Stepwise mutation of a nanobody against a bacterial response regulatory domain

The target was a response regulatory domain from a bacterial protein, possibly one domain of a longer chain. Such domains are signalling modules, commonly switched by phosphorylation of an aspartate. The binder was a nanobody of 125 residues. The structures and binding effects described here are computed predictions; none was measured in an experiment.

Target sequence: MYRILIVDDNFENRQLLAEILREIAECDFAANGLEAVNAYNLSIKKNPYNLILLDIEMPGINGLEILKKIRESEKTAGIRLGEGVPIIIVTAYEKRFLEAFNYGCDDYVLKPIDPDILVKKIEQKMRI

Starting binder sequence: QVQLVESGGGSVQAGGSLRLSCAASGYTVIILMMGWFRQAPGKEREGVAALDVSDGTTYYADSVKGRFTVSLDNAKNTVYLQMNSLKPEDTALYYCAALATVLGSRTYGGYVAYWGQGTQVTVSA

Backbone model:
Amino acid sequence: MYRILIVDDNFENRQLLAEILREIAECDFAANGLEAVNAYNLSIKKNPYNLILLDIEMPGINGLEILKKIRESEKTAGIRLGEGVPIIIVTAYEKRFLEAFNYGCDDYVLKPIDPDILVKKIEQKMRI
Amino acid sequence: QVQLVESGGGSVQAGGSLRLSCAASGYTVIILMMGWFRQAPGKEREGVAALDVSDGTTYYADSVKGRFTVSLDNAKNTVYLQMNSLKPEDTALYYCAALATVLGSRTYGGYVAYWGQGTQVTVSA
């Protein structure tokens, strides 16, 4: 079973994603940027996440800044460029497509989610 | 399903111009965004330019503003990148990407990123 962090402020979205992934991953949740960065930083010391699903449109926070902070934490921890945790953006907002990759995401999926496509994207990033 | 094919790469001297093309093909493709990314050896991938297919809005990285122009031929599902005043630091493998879906998938609304294989641009000093 993979460890996946789901970052989305909406409880129903987090539950939907966890249900889609229930047979391939144990999911942790973060409802905001503080929770996400804390969860990530704790994970790298003990039991790293294999992948992060990140919604970049959450109230009161720039989701691209969450992505940036995670990548900065990886750099500080000595993780080489391109060897960081896979991060897939899962969002309703297409306008950040270019920026998300500049901030270091690995893939981009629009809501509403196609479960089969999401699972395939995740498996590709985990080299299965 | 969705295939993105880049062309137009090559070698040019600094100050020169190149025009890249990216054709999207596949059965009944619906595209929301098309864009260009580049990666030089040992560097992070960088978004260069993008176009919102619905309203024609364009986006550019600061490093290329005023020099590069993205455009779309709706009839051909082809995006172009006109690159003028090229500099040696523009040397990279240039990738086309699209945020797209294919009609007839099992679930309508599955828009995801698709990537081309890339075309090399080399700018000599």

Residues are numbered sequentially along each chain, not by an antibody scheme. In the starting model, the nanobody sat against a target helix bearing F97, L98, F101 and N102, the loop residues E94 and K95 just before it, and the strand residues Y108, V109 and L110. From CDR1, M33 packed on E94 and F97. In CDR2, A50 touched L98, D55 formed a salt bridge with K95, and D52 paired with K95 while lying close to the like-charged E94. CDR3 supplied the largest share: L99 packed on E94, F97, Y108 and L110; Y111 and A113 made backbone-to-backbone hydrogen bonds with L110 and Y108; V112 packed on V109, I117 and K121. Framework residues F37 and W115 packed on the helix, and E44 rested on L81. Each step below was compared with the running best, which at first was this design.

Step 1. The D55Y mutant, altered in CDR2, was predicted to bind the target far less avidly than the running best. D55 had formed a salt bridge with target K95. Tyrosine carries no negative charge and cannot replace that pairing, which probably contributed to the loss. The mutant's own pose was not modelled reliably, so its new contacts are unknown. The starting design was retained.

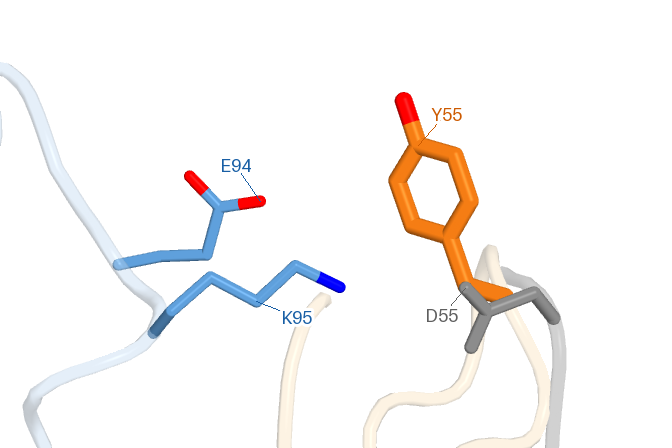
Close-up of D55Y, laid onto the earlier design's pose, with the old side chain gray, the new one orange and the target's E94 and K95 blue. The close-ups each come from a single predicted structure, whose polar contacts are dashed; the text goes by what most predictions agree on, which may be fewer bonds.

Step 2. Variant T107K, A113Y, with both mutations in CDR3, was assessed against the target: a large loss in predicted affinity. T107 had packed on target D114. A113 had packed on F97, paired backbone to backbone with Y108, and given a backbone hydrogen bond to K121. Tyrosine is much bulkier than alanine and may not have fitted there, but the pair was tested together and no dependable pose emerged. The running best did not change.

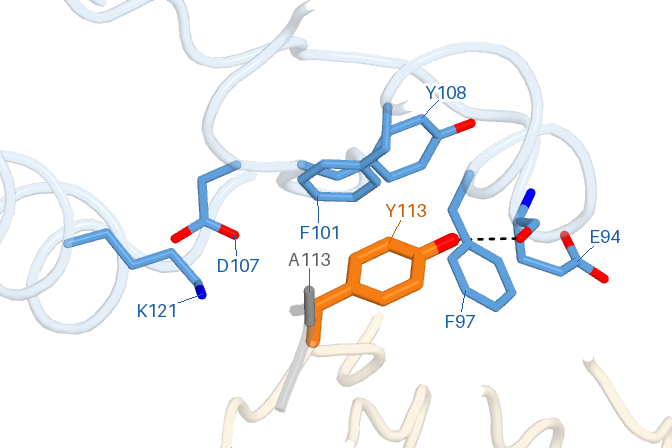
Close-up of A113Y with target residues E94, F97, F101, D107, Y108 and K121.

Step 3. The predicted grip of the D55G, Y111N variant on the target loosened. The glycine in CDR2 removed the charge that had paired with K95. In CDR3, the asparagine replaced an aromatic side chain that had packed on L110, at a position also joined to L110 through the backbones. Loss of the charge is a likely contributor, but the two mutations cannot be separated, and the variant's pose was uncertain. The starting design was kept.

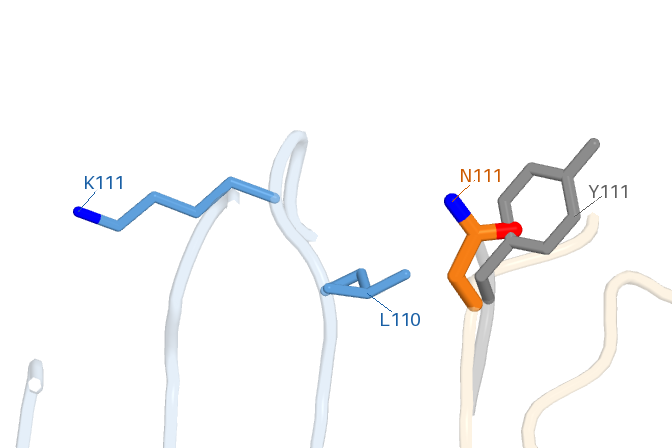
Close-up of Y111N with target residues L110 and K111.

Step 4. The A113R variant of this binder was predicted to bind the target much less tightly than the running best. This single CDR3 mutation put a long, positively charged side chain where a small alanine had packed on F97 and where the backbone bonded to Y108 and K121. Arginine's size, and its like charge near K121, may both have been unfavorable. The model offered no trustworthy pose to show what replaced the old contacts. The running best stood.

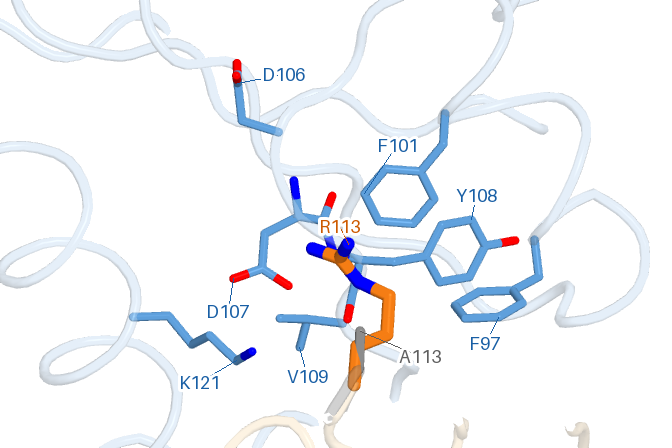
Close-up of A113R, laid onto the earlier design's pose, with target residues F97, F101, D106, D107, Y108, V109 and K121.

Step 5. The T107K mutant was expected to bind the target just as the running best did. The CDR3 threonine had packed on target D114; the lysine made no lasting contact with the target. The threonine's packing therefore seems to have mattered little. As T107K alone was neutral, the large loss in step 2 more likely came from A113Y, although an effect of the combination cannot be excluded. The starting design was carried forward.

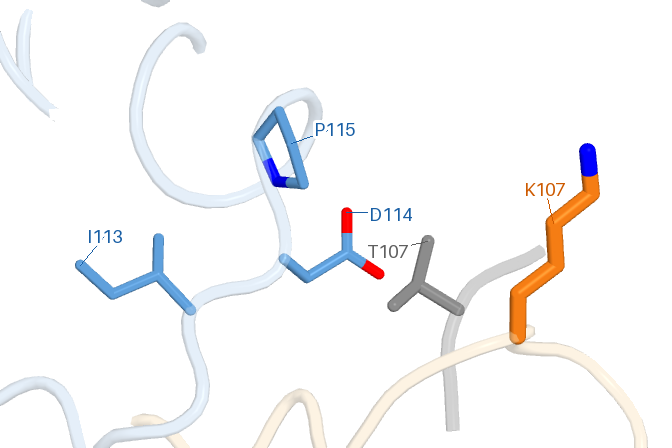
Close-up of T107K with target residues I113, D114 and P115.

Step 6. Variant A97P, in CDR3, was assessed against the target: no real change in predicted affinity. A97 had packed on F97 of the target, and the proline kept only a faint contact there. Elsewhere, F37 gave up F97 and L98 for N102, the side chain of R45 gained a hydrogen bond to the backbone of F101, and A113 reached F101. D52 also moved out of its unfavorable proximity to E94. These gains and losses may have offset one another. The running best was unchanged.

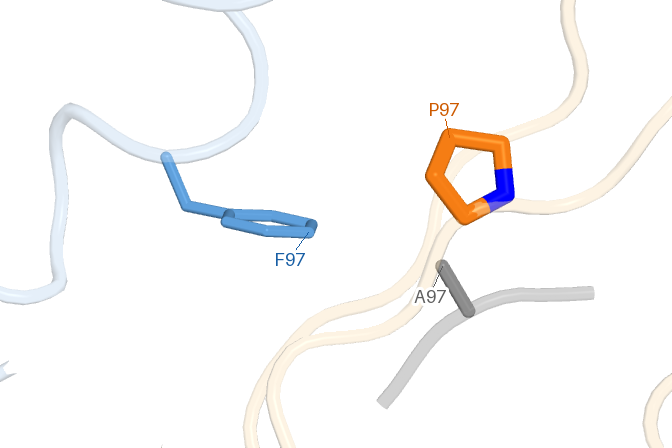
Close-up of A97P with target residue F97.

Step 7. The predicted grip of the L99I, S105E, Y111Q, A113T variant on the target loosened. All four mutations lay in CDR3. L99 had packed on E94, F97, Y108 and L110, Y111 on L110, and A113 on F97, while S105 had no steady partner. Polar glutamine in place of aromatic tyrosine, and a larger residue at 113, could each have hurt, but nothing isolates them. With no reliable pose, the cause stays open. The starting design was retained.

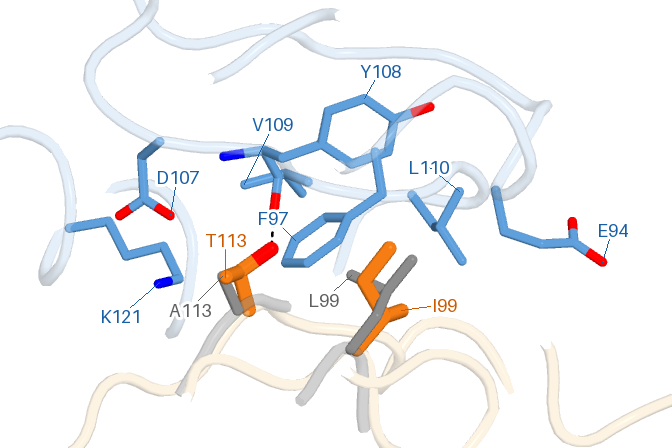
Close-up of A113T and L99I with target residues E94, F97, D107, Y108, V109, L110 and K121.

Step 8. The Y111F, V112A variant of this binder was predicted to bind the target more tightly than the running best. Phenylalanine at CDR3 position 111 kept both the packing on L110 and the backbone pairing with it. At 112, the smaller alanine still touched V109 and K121 but lost I117. One inference is that the tyrosine's hydroxyl was not needed beside the greasy L110. The contacts do not show which mutation helped, and both were carried forward in the new running best.

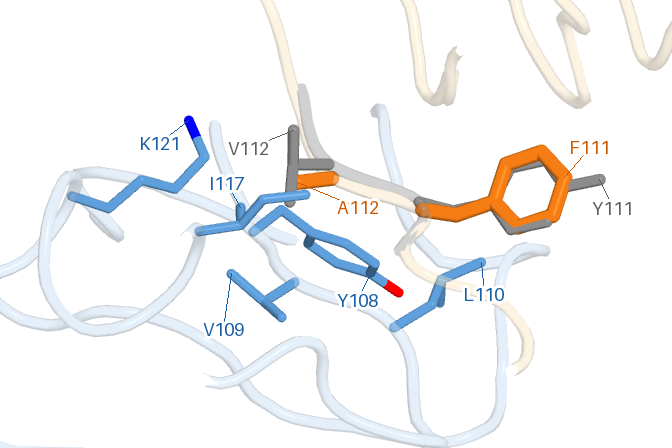
Close-up of V112A and Y111F with target residues Y108, V109, L110, I117 and K121.

Step 9. The T107Y mutant was expected to bind the target about as avidly as the running best. T107, in CDR3, had packed on D114, and the much larger tyrosine found no steady contact with the target. As with lysine in step 5, losing the threonine's contact carried no visible cost, which suggests a position that contributes little. The step 8 design remained the running best.

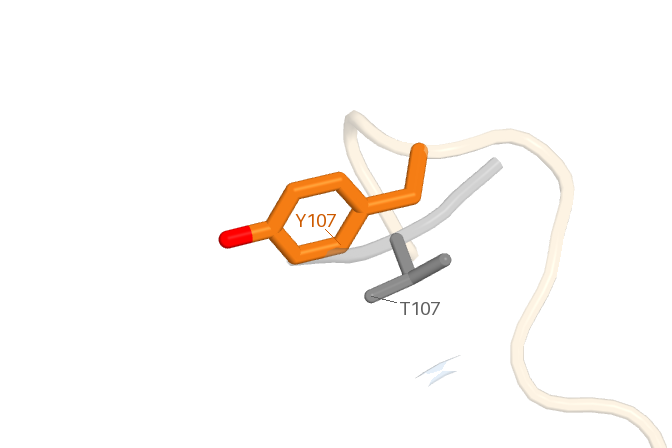
Close-up of T107Y, with the old binder laid onto the new pose and no target residue close enough to be drawn.

Step 10. Variant T107N, A112P, with both mutations in CDR3, was assessed against the target: a loss in predicted affinity. N107 made no steady contact, much like the neutral lysine and tyrosine before it. P112 exchanged A112's packing on V109 and K121 for packing on I117. Nearby, A113 lost its contact with F97, while W115 gained a hydrogen bond to D107. The proline is the likelier cause, since contacts around it were rearranged, but it was never tested alone. The running best was kept.

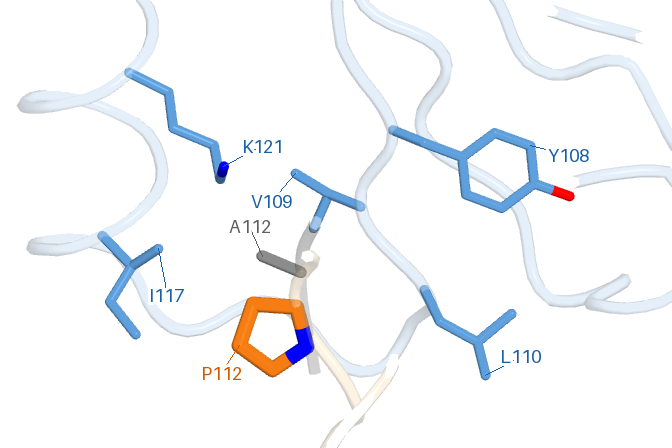
Close-up of A112P with target residues Y108, V109, L110, I117 and K121.

Step 11. The predicted grip of the L32Y, D52Y, Y59H, S105Y variant on the target loosened. In CDR1, Y32 packed on E94 as L32 had. In CDR2, Y52 packed on E94 and K95, and its side chain hydrogen-bonded to the backbone of K95, replacing D52's salt bridge; H59 kept only a slight contact with L98. In CDR3, Y105 found no steady partner, and T107 lost D114. These contacts do not explain the loss, nor can it be assigned to one mutation. The step 8 design was retained.

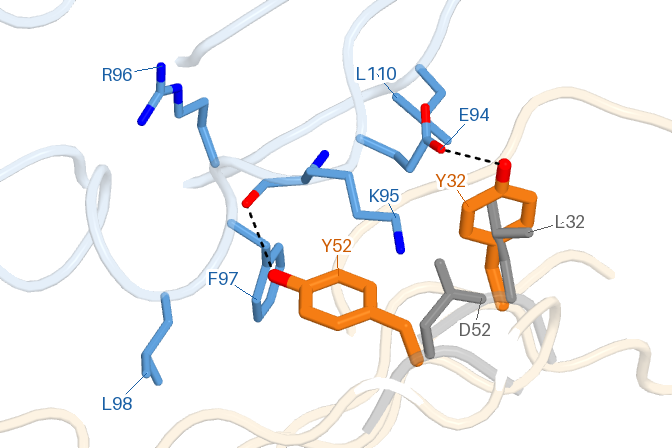
Close-up of D52Y and L32Y with target residues E94, K95, R96, F97, L98 and L110.

Step 12. The F111Y, A113L variant of this binder, altered twice in CDR3, was predicted to bind the target less tightly than the running best. Y111 kept the packing on L110 and the backbone pairing. L113 kept its backbone bonds to Y108 and K121 and added packing on F101. A97 lost F97 while A50 gained it. The contact list alone does not account for the decline; crowding by the larger leucine is possible, but restoring the tyrosine may also have contributed. The running best did not change.

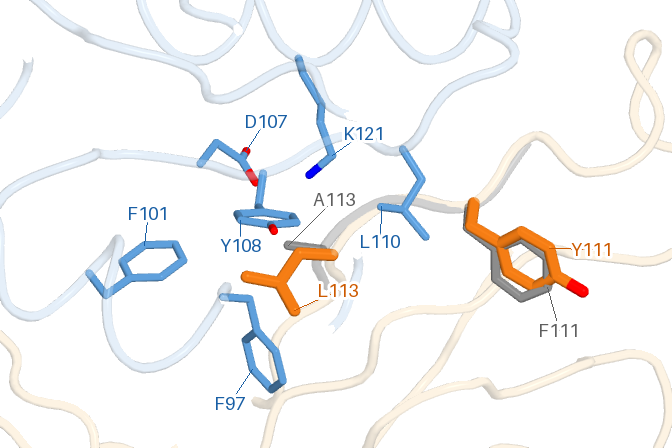
Close-up of A113L and F111Y with target residues F97, F101, D107, Y108, L110 and K121.

Step 13. The A50S mutant, altered in CDR2, was predicted to bind the target more avidly than the running best. A50 had packed on L98 of the target helix, and the serine touched the same leucine only lightly. Serine is nearly as small as alanine but polar, so better packing cannot be the explanation, and the contacts offer no other. A50S was carried forward, joining Y111F and V112A.

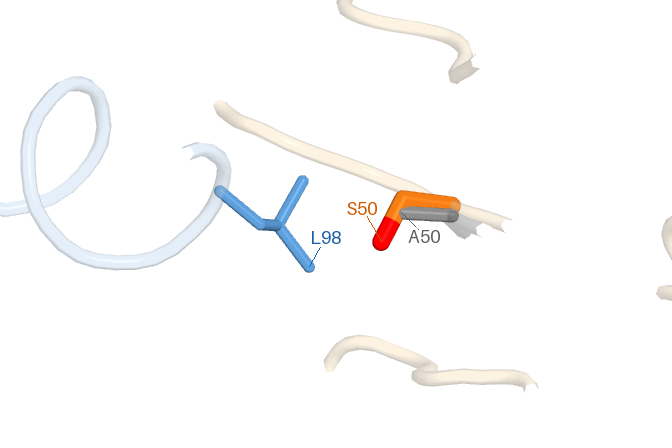
Close-up of A50S with target residue L98.

Step 14. Variant D52H, in CDR2, was assessed against the target: a gain in predicted affinity. D52 had formed a salt bridge with K95 but lay close to E94, another negative charge. H52 hydrogen-bonded to E94 and packed on both E94 and K95, while Y59 gained packing on L98. Replacing a like-charge clash with a favorable contact probably outweighed the lost salt bridge. D52H joined the running best.

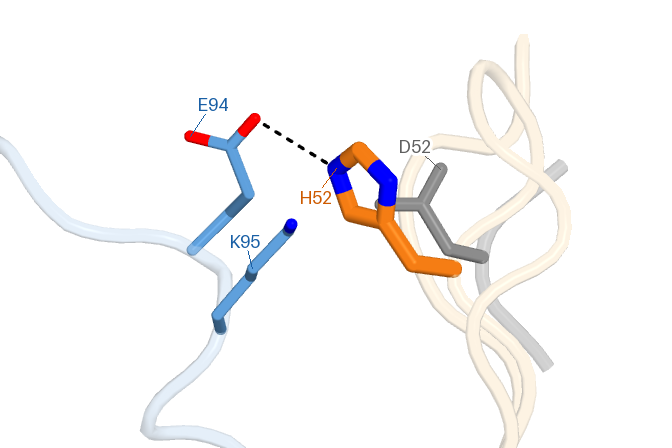
Close-up of D52H with target residues E94 and K95.

Step 15. The predicted grip of the D55N, F111A variant on the target loosened markedly. In CDR2, N55 lost the salt bridge with K95: asparagine is similar in size to aspartate but has no charge. In CDR3, A111 still packed on L110 and kept the backbone pairing, though with a far smaller side chain. Both the missing charge and the missing aromatic ring could have contributed, and their shares are unresolved. The step 14 design stayed in place.

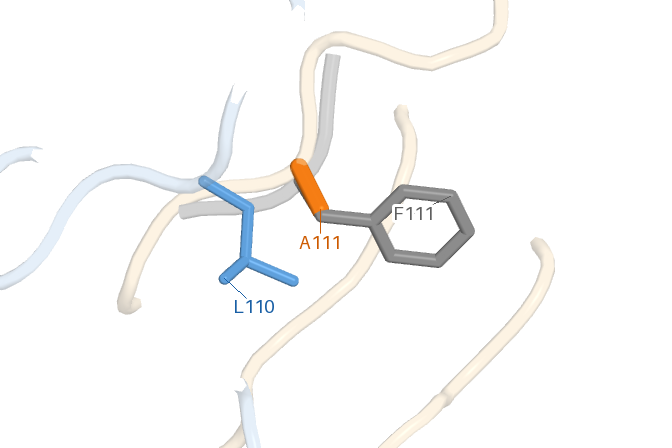
Close-up of F111A with target residue L110.

Step 16. The D55E variant of this binder was predicted to bind the target about as tightly as the running best. Glutamate, one carbon longer than aspartate, kept the salt bridge between CDR2 and K95. Set beside the losses with tyrosine, glycine and asparagine, the last two in paired variants, this suggests that the negative charge matters more than the exact length of the side chain. The running best was unchanged.

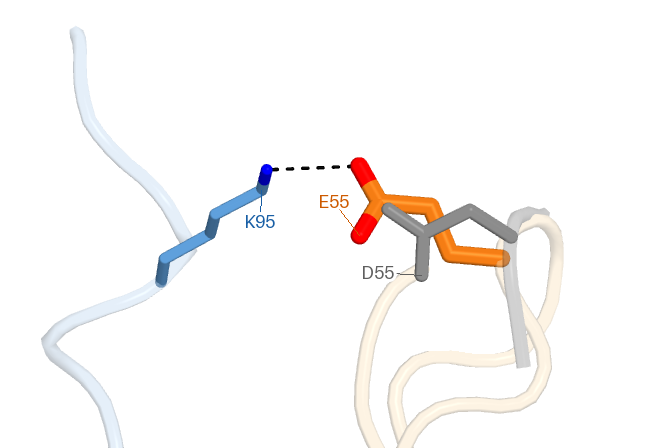
Close-up of D55E with target residue K95.

Step 17. The V29I, S54G, T101S, R106G mutant was predicted to bind the target more avidly than the running best. The mutations fell in CDR1, CDR2 and, for the last two, CDR3. None of the four positions held a steady contact with the target before or after. The one gain listed was a hydrogen bond from the backbone of G110 to D114. That bond may have helped, but the contacts do not reveal which mutations mattered. All four were carried forward.

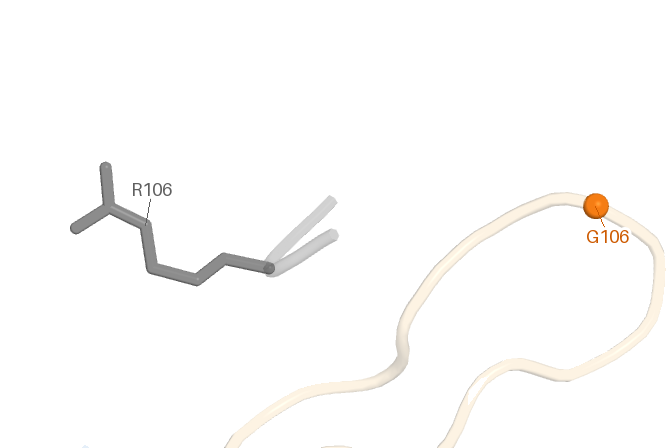
Close-up of R106G, with the old binder laid onto the new pose and no target residue close enough to be drawn.

Step 18. Variant A113F, in CDR3, was assessed against the target: a large loss in predicted affinity. F113 packed on F97, F101 and Y108 and kept the backbone bond to K121, but the backbone pairing with Y108 disappeared. A97 and L99 both lost F97, and A112 exchanged K121 for I117. The bulky ring probably displaced better-placed neighbors, so its added packing did not compensate. The step 17 design remained the running best.

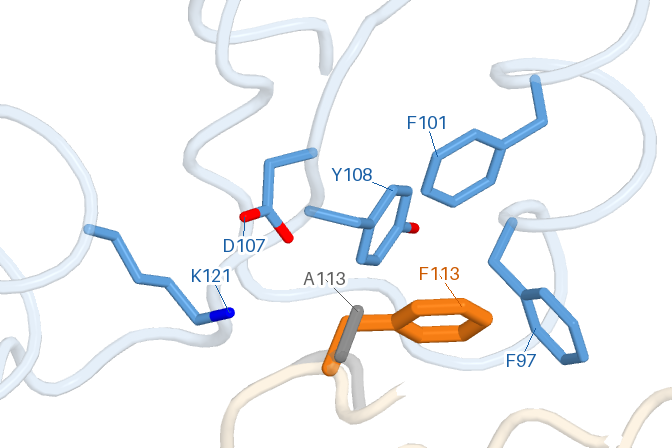
Close-up of A113F with target residues F97, F101, D107, Y108 and K121.

The overall best was therefore the step 17 design, predicted to bind far more tightly than the starting nanobody. It carried V29I, A50S, D52H, S54G, T101S, R106G, Y111F and V112A, and its interface was modelled with confidence.

Final binder sequence: QVQLVESGGGSVQAGGSLRLSCAASGYTIIILMMGWFRQAPGKEREGVASLHVGDGTTYYADSVKGRFTVSLDNAKNTVYLQMNSLKPEDTALYYCAALASVLGSGTYGGFAAYWGQGTQVTVSA

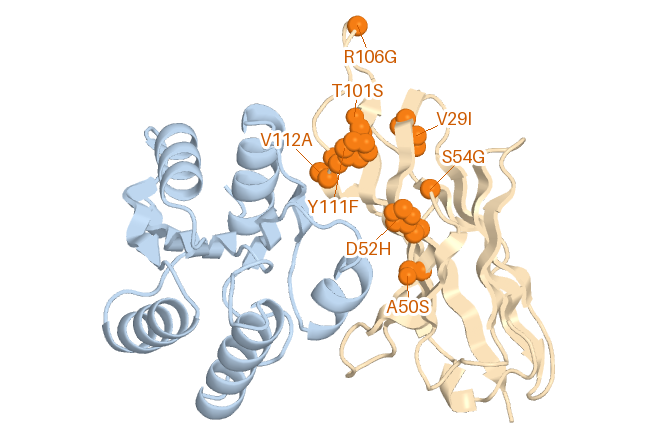
The whole final complex, with the target pale blue, the binder pale orange and the side chains that differ from the start shown as orange spheres.

What this target wants from a binder

The predictions favor a binder that covers the helix around F97, L98 and F101 with nonpolar side chains, bonds through its CDR3 backbone to Y108 and L110, and matches the charges of E94 and K95.

Position 55 needs a negative charge facing K95. Aspartate and glutamate served equally well, while every uncharged replacement accompanied a loss, though only tyrosine was tested alone. At position 52, histidine was favored over aspartate because it can bond to E94 instead of repelling it; tyrosine appeared only in a losing group of four.

Position 113 calls for alanine. Arginine and phenylalanine each cost heavily alone, and tyrosine, threonine and leucine all occurred in losing combinations. The small residue lets the backbone bond to Y108 and K121 beside F97, and extra packing there did not compensate for bulk.

Position 111 appears to suit an aromatic side chain against L110, with phenylalanine part of a winning pair. Asparagine, glutamine and alanine all appeared in losing variants, but never alone. Alanine at 112 came with that same winning pair, whereas proline there is best avoided, with some doubt because it was paired with T107N. Serine at 50 was favored for reasons the contacts do not show.

Position 107 seems free to vary, since lysine and tyrosine were both neutral, and proline at 97 was tolerated. L99, M33, F37 and W115 supply nonpolar contact in the final model, but their replacement was either untested or, for L99, tested only within a group. The broader lesson is to protect the charge at 55 and the small residue at 113 first, and not to assume that more contacts mean tighter predicted binding.